# Side-chain changes in a minibinder against the arginine repressor

The target was the arginine repressor from Oscillospiraceae.

Target sequence: MKATRHAKILELIQNHTVTTQEELQTLLEGCGFYATQATISRDIRELRLVKVLSPGGLYYYTQNTAAPADTLQLSGDSVFMRSIRSVDCAGNIVVIKTHSAMASAVCEAVDNSNRPEILGTIAGENTIFVLLKTEHFADEFCNHLRELMKKNLSR

Starting binder sequence: SAYLPVRARNKESGEIIEIRIPVEEISVEVLERAMRLRALLAEQPPGAGLGPEAREAHRELLAAQERVRAQ

The predicted pose of the binder on its target:
């Protein structure tokens, strides 16, 4: 029952541009699946579906797919590293300073690195605080970023 | 093709809207435009389509991506 409903949901979002949960409910009813909005909302979470903004300006539901890690992480060749002016650490906090208004973009790259030693980040306009679990992790991360900055300059 | 997911979390509902940027179209300008759009989407009413500012930011992002493709 749930497994067949989930399979139908995946089929419907592949074959239609489904923009709302109400639309998905209507399509499912057309296929003989009668589920409440609460059930459909839970199905979306369980299937890990994502709501994506299309180039046409409409939202649609689709499956979550992984992006290549090396392109989306802080690497010596990334545009993210070119945006960094300086990196320092104090205790278990790493402070990253960026060029004009790039802190949010660099913070996104840090978050995409999925480093378990990072407890959280806060970004202003051109400064990021990265909170690490320990001073050792902060020193290691800070040195890593400094090494990546050197590689970017030598190219 | 691979893409950078830029995720906008609605501040009221927590709903996430994903902006997908192909990796071949990434530049400083594209990322700056994407972060602006992300911020605007986070502030919209829950469940809303694109408001006027978000629609304009989206057009600017698309134009920036096109400039990268044209190089």
């Amino acid at each position: 029952m749930k497994a067949t409903r989930h399979a139908k949901i995946l089929e419907l979002i592949q074959n239609h541009t489904v923009t709302t949960q109400e639309e998905l409910q209507t399509l499912l009813e057309g296929c003989g699946f009668y589920a409440t909005q609460a059930t459909i909302s839970r199905d979306i979470r369980e299937l890990r579906l994502v709501k994506v903004l299309s180039p046409g300006g409409l939202y649609y539901y689709t499956q979550n797919t992984a992006a290549p890690a090396d392109t989306l992480q802080l690497s010596g060749d990334s545009v993210f590293m070119r945006s960094i002016r300086s990196v320092d650490c104090a205790g278990n906090i790493v402070v990253i300073k960026t060029h004009s208004a790039m802190a949010s973009a660099v913070c996104e790259a840090v978050d995409n690195s999925n480093r378990p030693e990072i407890l959280g980040t806060i970004a202003g306009e051109n400064t990021i605080f990265v909170l690490l679990k320990t001073e050792h992790f902060a020193d290691e991360f800070c040195n890593h970023l400094r090494e990546l900055m050197k590689k970017n300059l030598s190219r | 093709s691979a893409y950078l997911p830029v995720r906008a979390r609605n501040k009221e509902s927590g709903e996430i809207i994903e902006i997908r940027i192909p990796v071949e179209e990434i530049s400083v300008e594209v990322l700056e435009r994407a972060m602006r759009l992300r911020a605007l989407l986070a502030e919209q009413p829950p469940g809303a389509g694109l408001g006027p500012e978000a629609r304009e930011a989206h057009r600017e992002l698309l134009a920036a991506q096109e400039r990268v493709r044209a190089q």

All structures and outcomes described here were predicted by computation and may not reflect real binding.

## P5E and E32S

Together, P5E and E32S were expected to weaken binding. In the binder's first strand, P5 had grazed target A67, whereas the glutamate lay loosely beside target L72, Q73 and S75 in a shifted pose. Hydrogen bonds from binder Y3 to target T65 and from binder A48 to target Y59 were lost. Position 32, in the binder's first helix, made no lasting contact in either form. The starting design remained the parent sequence.

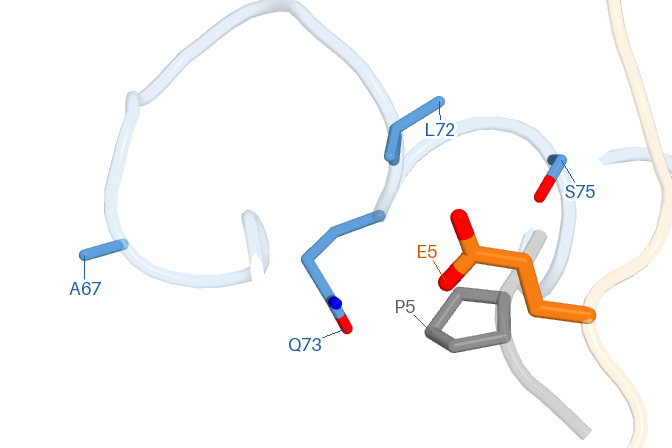
P5E beside target A67, L72, Q73 and S75, with the old side chain in gray, the new one in orange and target residues in blue. Dashes in these pictures mark polar contacts in a single prediction; the text goes by what most predictions agree on, which may be fewer bonds.

## L4V and R20E

Per the model, binding after L4V and R20E fell far below that of the parent sequence, and the variant could not be placed reliably. Binder L4 had made no steady contact, but R20, in the second strand, had rested against target V52 and hydrogen-bonded to the backbone of target Q63. Glutamate is shorter and cannot donate that bond, which made R20E the likelier cause. Neither change was kept.

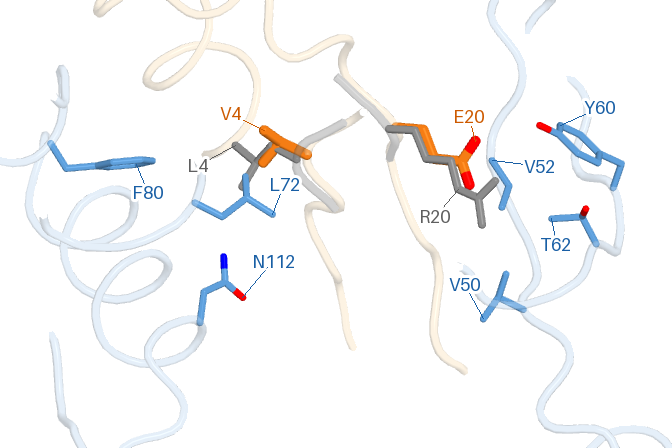
R20E and L4V laid onto the parent pose, with target V50, V52, Y60, T62, L72, F80 and N112.

## Y3N, E18D and L50I

Carrying Y3N, E18D and L50I, the binder was predicted to be much weaker than the parent sequence. In the first strand, asparagine lost the tyrosine's hydrogen bonds to target T65. In the second, D18 preserved the backbone pairing with target K51 and L53, although aspartate generally suits strands poorly. Binder loop residue 50 still met target L53 but no longer G57. Any of the three could have contributed, and all were dropped.

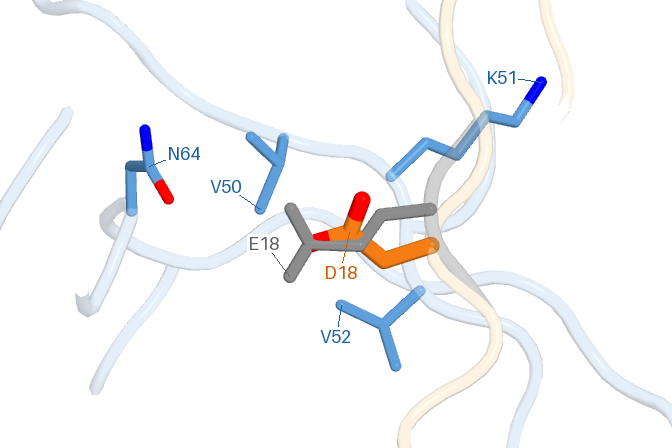
E18D with target V50, K51, V52 and N64.

## I26L, E32D and L62Y

With I26L, E32D and L62Y, the binder was expected to attach less firmly. Its loop residue 26 still lay against target V79, residue 62 in its second helix still met target P55, and residue 32 had no steady partner. Binder R7 gained a hydrogen bond to target N64 while binder A48 lost its bond to target Y59. These contacts did not explain the decline, and the parent sequence stood.

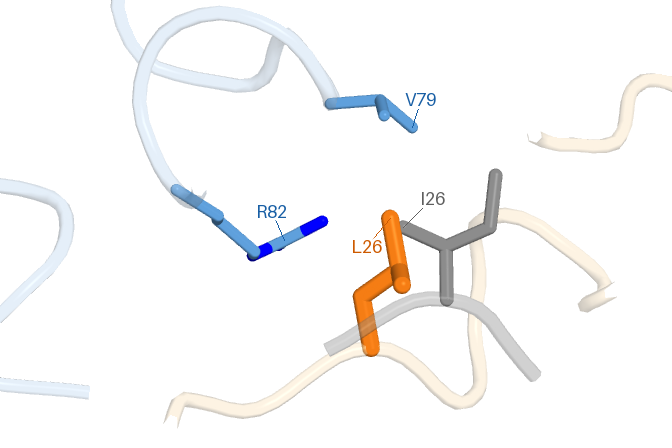
I26L with target V79 and R82.

## S13A and A48P

For the loop changes S13A and A48P, the prediction was that binding roughly held. Binder position 13 had no lasting contact before or after. Proline 48 retained a backbone hydrogen bond with target Y59, presumably through its carbonyl, since proline has no amide hydrogen to donate. New packing against target V52 and M102 came with the loss of the bond from binder H58 to target S54. The changes were not carried forward.

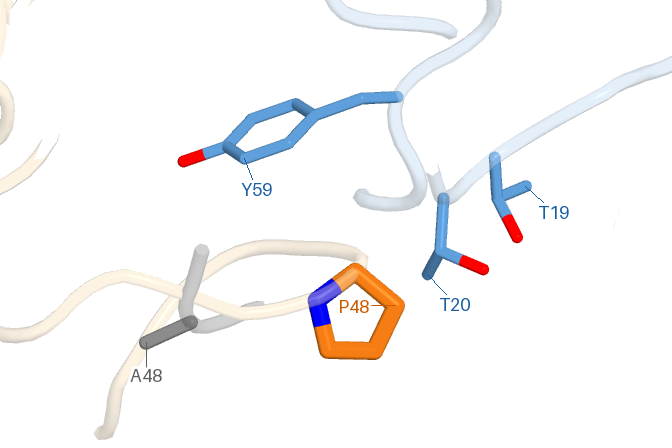
A48P with target T19, T20 and Y59, the old binder laid onto the new pose.

## P5N and V28L

P5N and V28L were expected to reduce binding. Where the first-strand proline had brushed target A67, asparagine formed a backbone hydrogen bond with target T121. The pose shifted, and binder Y3 lost a hydrogen bond to target T65. Position 28, in the binder's first helix, remained without a steady contact. As with P5E, removing the proline may have loosened a useful backbone shape. The variant was set aside.

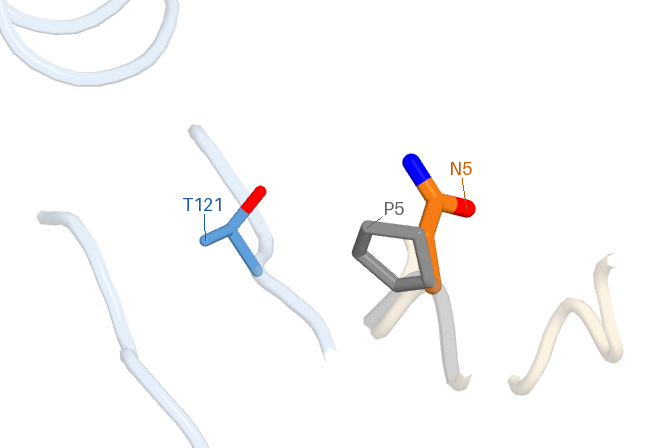
P5N with target T121, the old binder laid onto the new pose.

## I17M and H58N

Modelled binding dropped sharply after I17M and H58N, and no dependable pose emerged. In the parent sequence, second-strand I17 had leaned on target Y59, while H58 in the second helix had covered target L53 and P55 and hydrogen-bonded to the S54 backbone. A flexible methionine and a smaller asparagine may have loosened two holds on the same patch at once. Both were discarded.

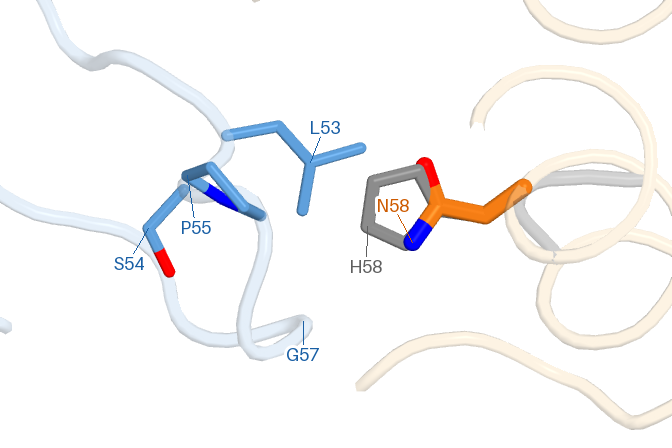
H58N laid onto the parent pose, with target L53, S54, P55 and G57.

## V6L, R20A and L62K

Carrying V6L, R20A and L62K, the variant was predicted to be a far weaker binder, with no reliable placement. First-strand V6 had lacked a steady partner. Alanine removed the side chain that had reached target V52 and Q63, and lysine put a charge where leucine had met the nonpolar ring of target P55. The resemblance to the R20E variant suggested a need for the arginine, without isolating it. The parent sequence was retained.

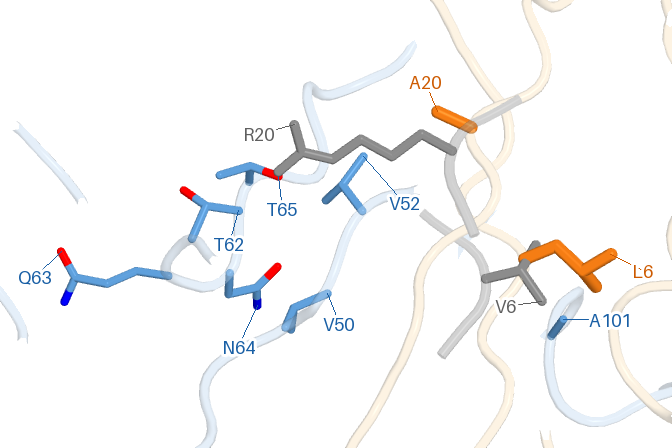
R20A and V6L with target V50, V52, T62, Q63, N64, T65 and A101.

## E18Q and R38N

With E18Q and R38N, the binder was computed to attach less firmly. Q18 kept the backbone pairing and added contacts with target V50 and N64, while first-helix position 38 had no steady contact either way. Elsewhere, binder I17 and A48 lost their contacts with target Y59, and binder L50 left target G57. Those losses may have outweighed the gains, and neither change was kept.

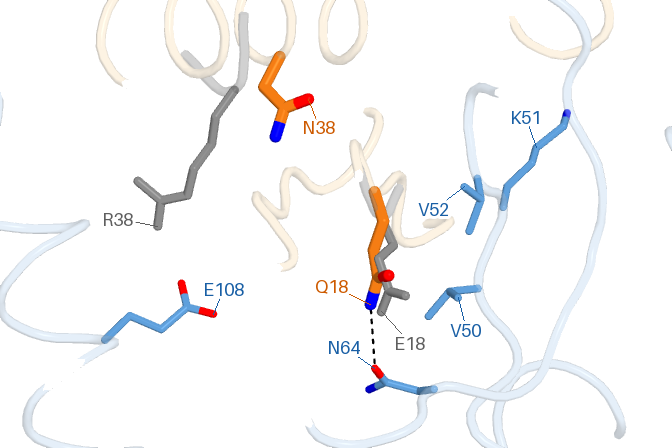
E18Q and R38N with target V50, K51, V52, N64 and E108.

## E15M and H58N

The predicted consequence of E15M and H58N was poorer binding. In the second strand, methionine exchanged a salt bridge with target K51 for packing against target V50 and K51. Binder N58 only skimmed target L53 and P55 and lacked the histidine's bond to target S54. Both the lost charge pair and the smaller side chain were plausible costs, and the variant was dropped.

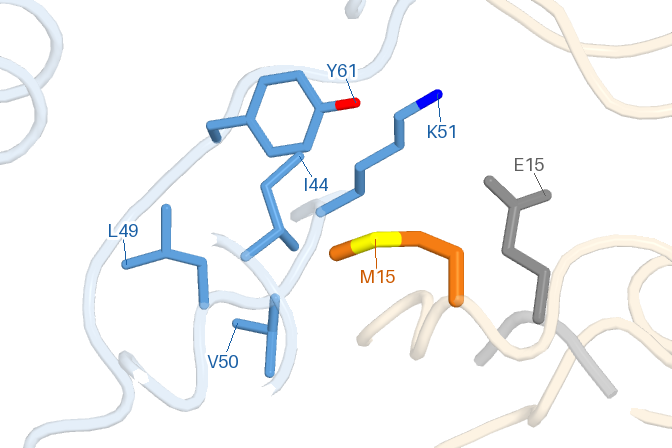
E15M with target I44, L49, V50, K51 and Y61.

## I16D, E18W and M35V

I16D, E18W and M35V were expected to weaken binding. Tryptophan kept the backbone pairing and spread over target V50 and V52. Second-strand residue 16 remained in marginal contact with target K51, and first-helix residue 35 traded a glancing contact with target A105 for one with A101. Binder Y3 lost a bond to target T65, but the contacts offered no clear cause. The parent sequence stayed in place.

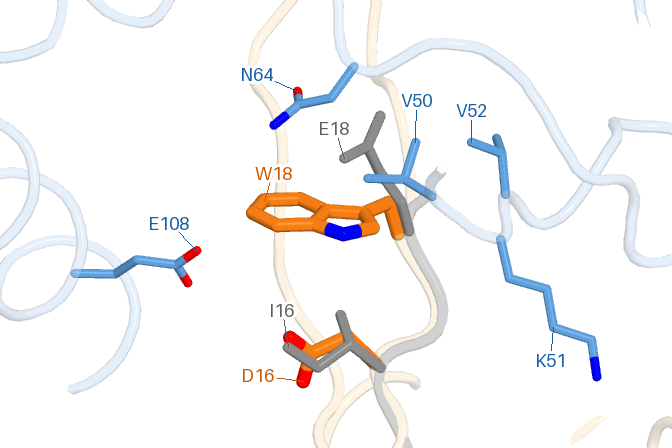
E18W and I16D with target V50, K51, V52, N64 and E108.

## E18R, M35F and L41I

Per the model, binding after E18R, M35F and L41I stayed about level with the parent sequence. Binder R18 kept the pairing with target K51 and L53 despite its reversed charge, as befits bonds made by the main chain. In the first helix, the larger F35 settled against target S104 and A105, while residue 41 stayed peripheral. The added packing may have offset lost hydrogen bonds to target T65, Y59 and S54. None of the changes was adopted.

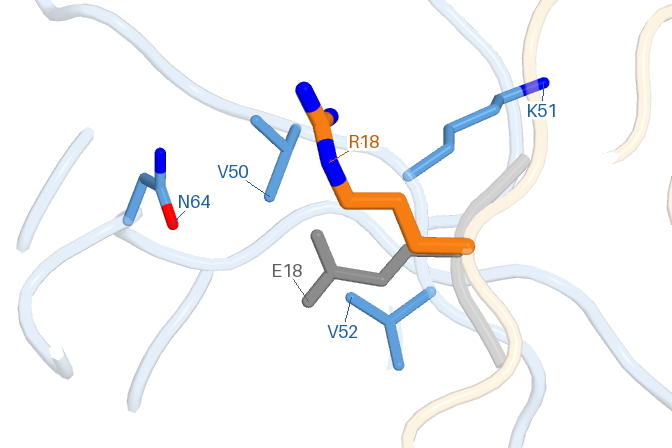
E18R with target V50, K51, V52 and N64.

## V6N and E18D

Carrying V6N and E18D, the binder was predicted to be much weaker. Its residue 6 still had no steady contact and D18 kept the backbone pairing, yet the pose moved and hydrogen bonds to target T65 and Y59 disappeared. Asparagine and aspartate are both poor strand formers, so placing one in each strand may have disturbed the binder's sheet. Both changes were discarded.

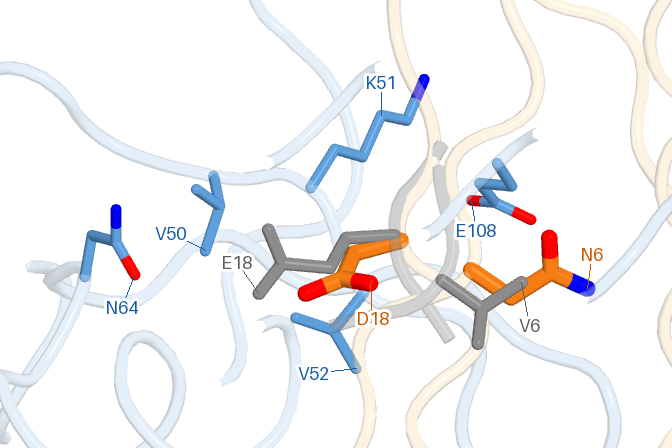
E18D and V6N with target V50, K51, V52, N64 and E108.

## L4F and L31I

With L4F and L31I, the binder was expected to attach more firmly. Leucine 4 had found no steady partner, but phenylalanine reached from the first strand to target F80, E108 and A109. First-helix residue 31, previously just brushing target V79, now also met F80. Binder P5 came against target N112, and the backbone of binder R7 hydrogen-bonded to target E108. The aromatic ring plausibly anchored the strand against these target helices, although the two changes were not tested separately. This variant became the parent sequence.

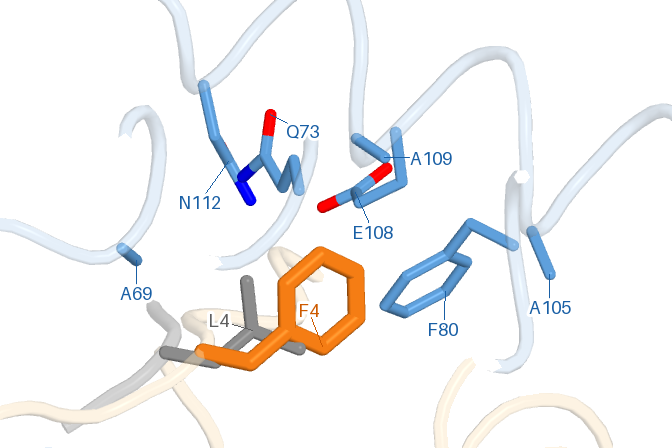
L4F with target A69, Q73, F80, A105, E108, A109 and N112.

## A2R, I16Q and I31L

For A2R, I16Q and I31L, the prediction was improved binding over the new parent sequence. Near the binder's N-terminus, the long R2 side chain lay against target A69, where alanine had made no steady contact. The restored L31 kept target F80 and added M102 and A105, while Q16, like isoleucine, only grazed target K51. Binder F4 also gained target T71, and binder V6 met target E108. Broader packing probably accounted for the gain, and all three changes were carried forward.

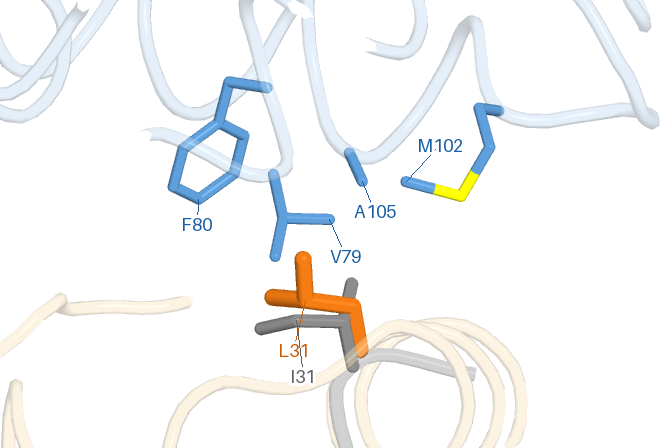
I31L with target V79, F80, M102 and A105.

## Y3L and H58T

Y3L and H58T were expected to weaken binding greatly. Binder Y3 had rested on target P68 and paired with the A69 backbone, whereas leucine merely brushed target D70. Its binder neighbours R2, F4 and P5 each lost a contact, suggesting that the start of the strand had come loose. In the second helix, T58 kept target L53 and gained packing and a hydrogen bond with Y59, but gave up P55. Neither change was kept.

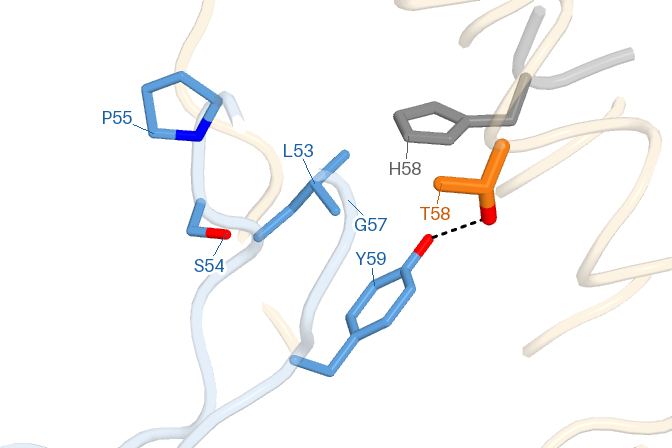
H58T with target L53, S54, P55, G57 and Y59.

## R20K and R38Y

Modelled binding after R20K and R38Y fell far below that of the parent sequence, leaving no trustworthy pose. Binder R20 had lain against target V52, and binder R38 by this stage formed a salt bridge with target E108. Tyrosine could not supply that charge, while lysine kept the charge at position 20 without arginine's reach or flat guanidinium group. Either loss could have been responsible, and the variant was dropped.

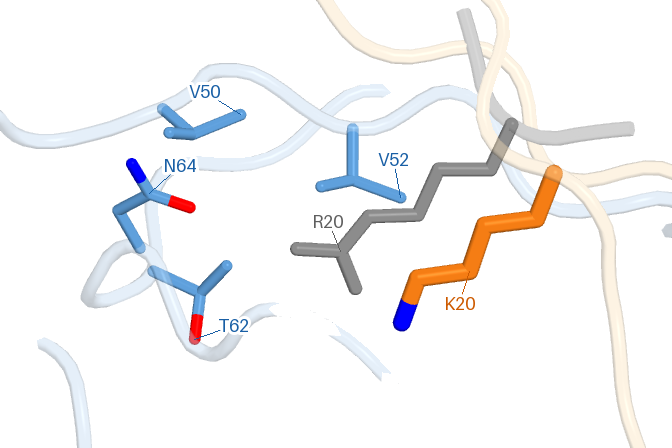
R20K with target V50, V52, T62 and N64.

## The resulting binder and the target's preferences

The best design was the variant made with A2R, I16Q and I31L. Because position 31 had returned to leucine, it differed from the start only by A2R, L4F and I16Q. It was predicted to bind far better than the starting design, with a confidently modelled interface.

Final binder sequence: SRYFPVRARNKESGEQIEIRIPVEEISVEVLERAMRLRALLAEQPPGAGLGPEAREAHRELLAAQERVRAQ

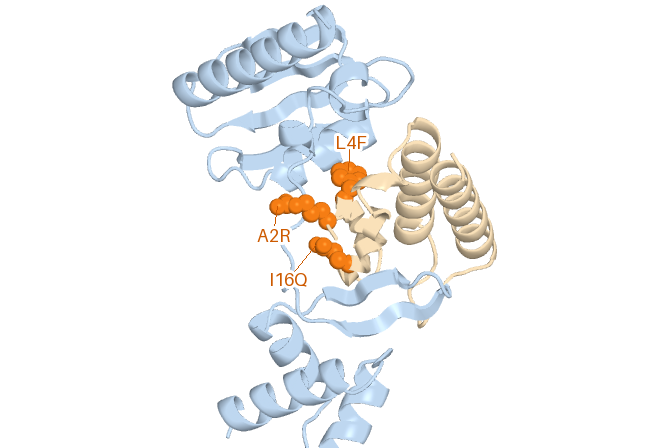
The whole final complex, with the target in pale blue, the binder in pale orange and side chains that differ from the start as orange spheres.

The predictions favored a binder that held two regions of the target. Along the target's strands, binder residue 18 paired with K51 and L53 through its backbone, an interaction that survived every side chain tried there. Around it, the favored binder had an acidic E15 for target K51, nonpolar I17 and L50 for target Y59, and H58 and L62 over target P55. Arginine appeared preferable at binder position 20, against target V52, since all three variants replacing it lost a reliable pose, although each carried other changes.

On the target's helices, the predictions favored an aromatic residue at binder position 4 and aliphatic residues at 26 and 31, gathered around target F80, with a positive charge at binder position 38 for target E108. Binder R2, Y3 and P5 lay along the target loop at P68 and A69.

The predictions disfavored variants that replaced binder Y3, P5, R20 or H58, or put aspartate or asparagine into the binder's strands, though these preferences were all inferred from combined changes. Extra contacts around target V50 and V52 never brought a predicted gain, whereas both improvements came with fuller packing around target F80 and E108.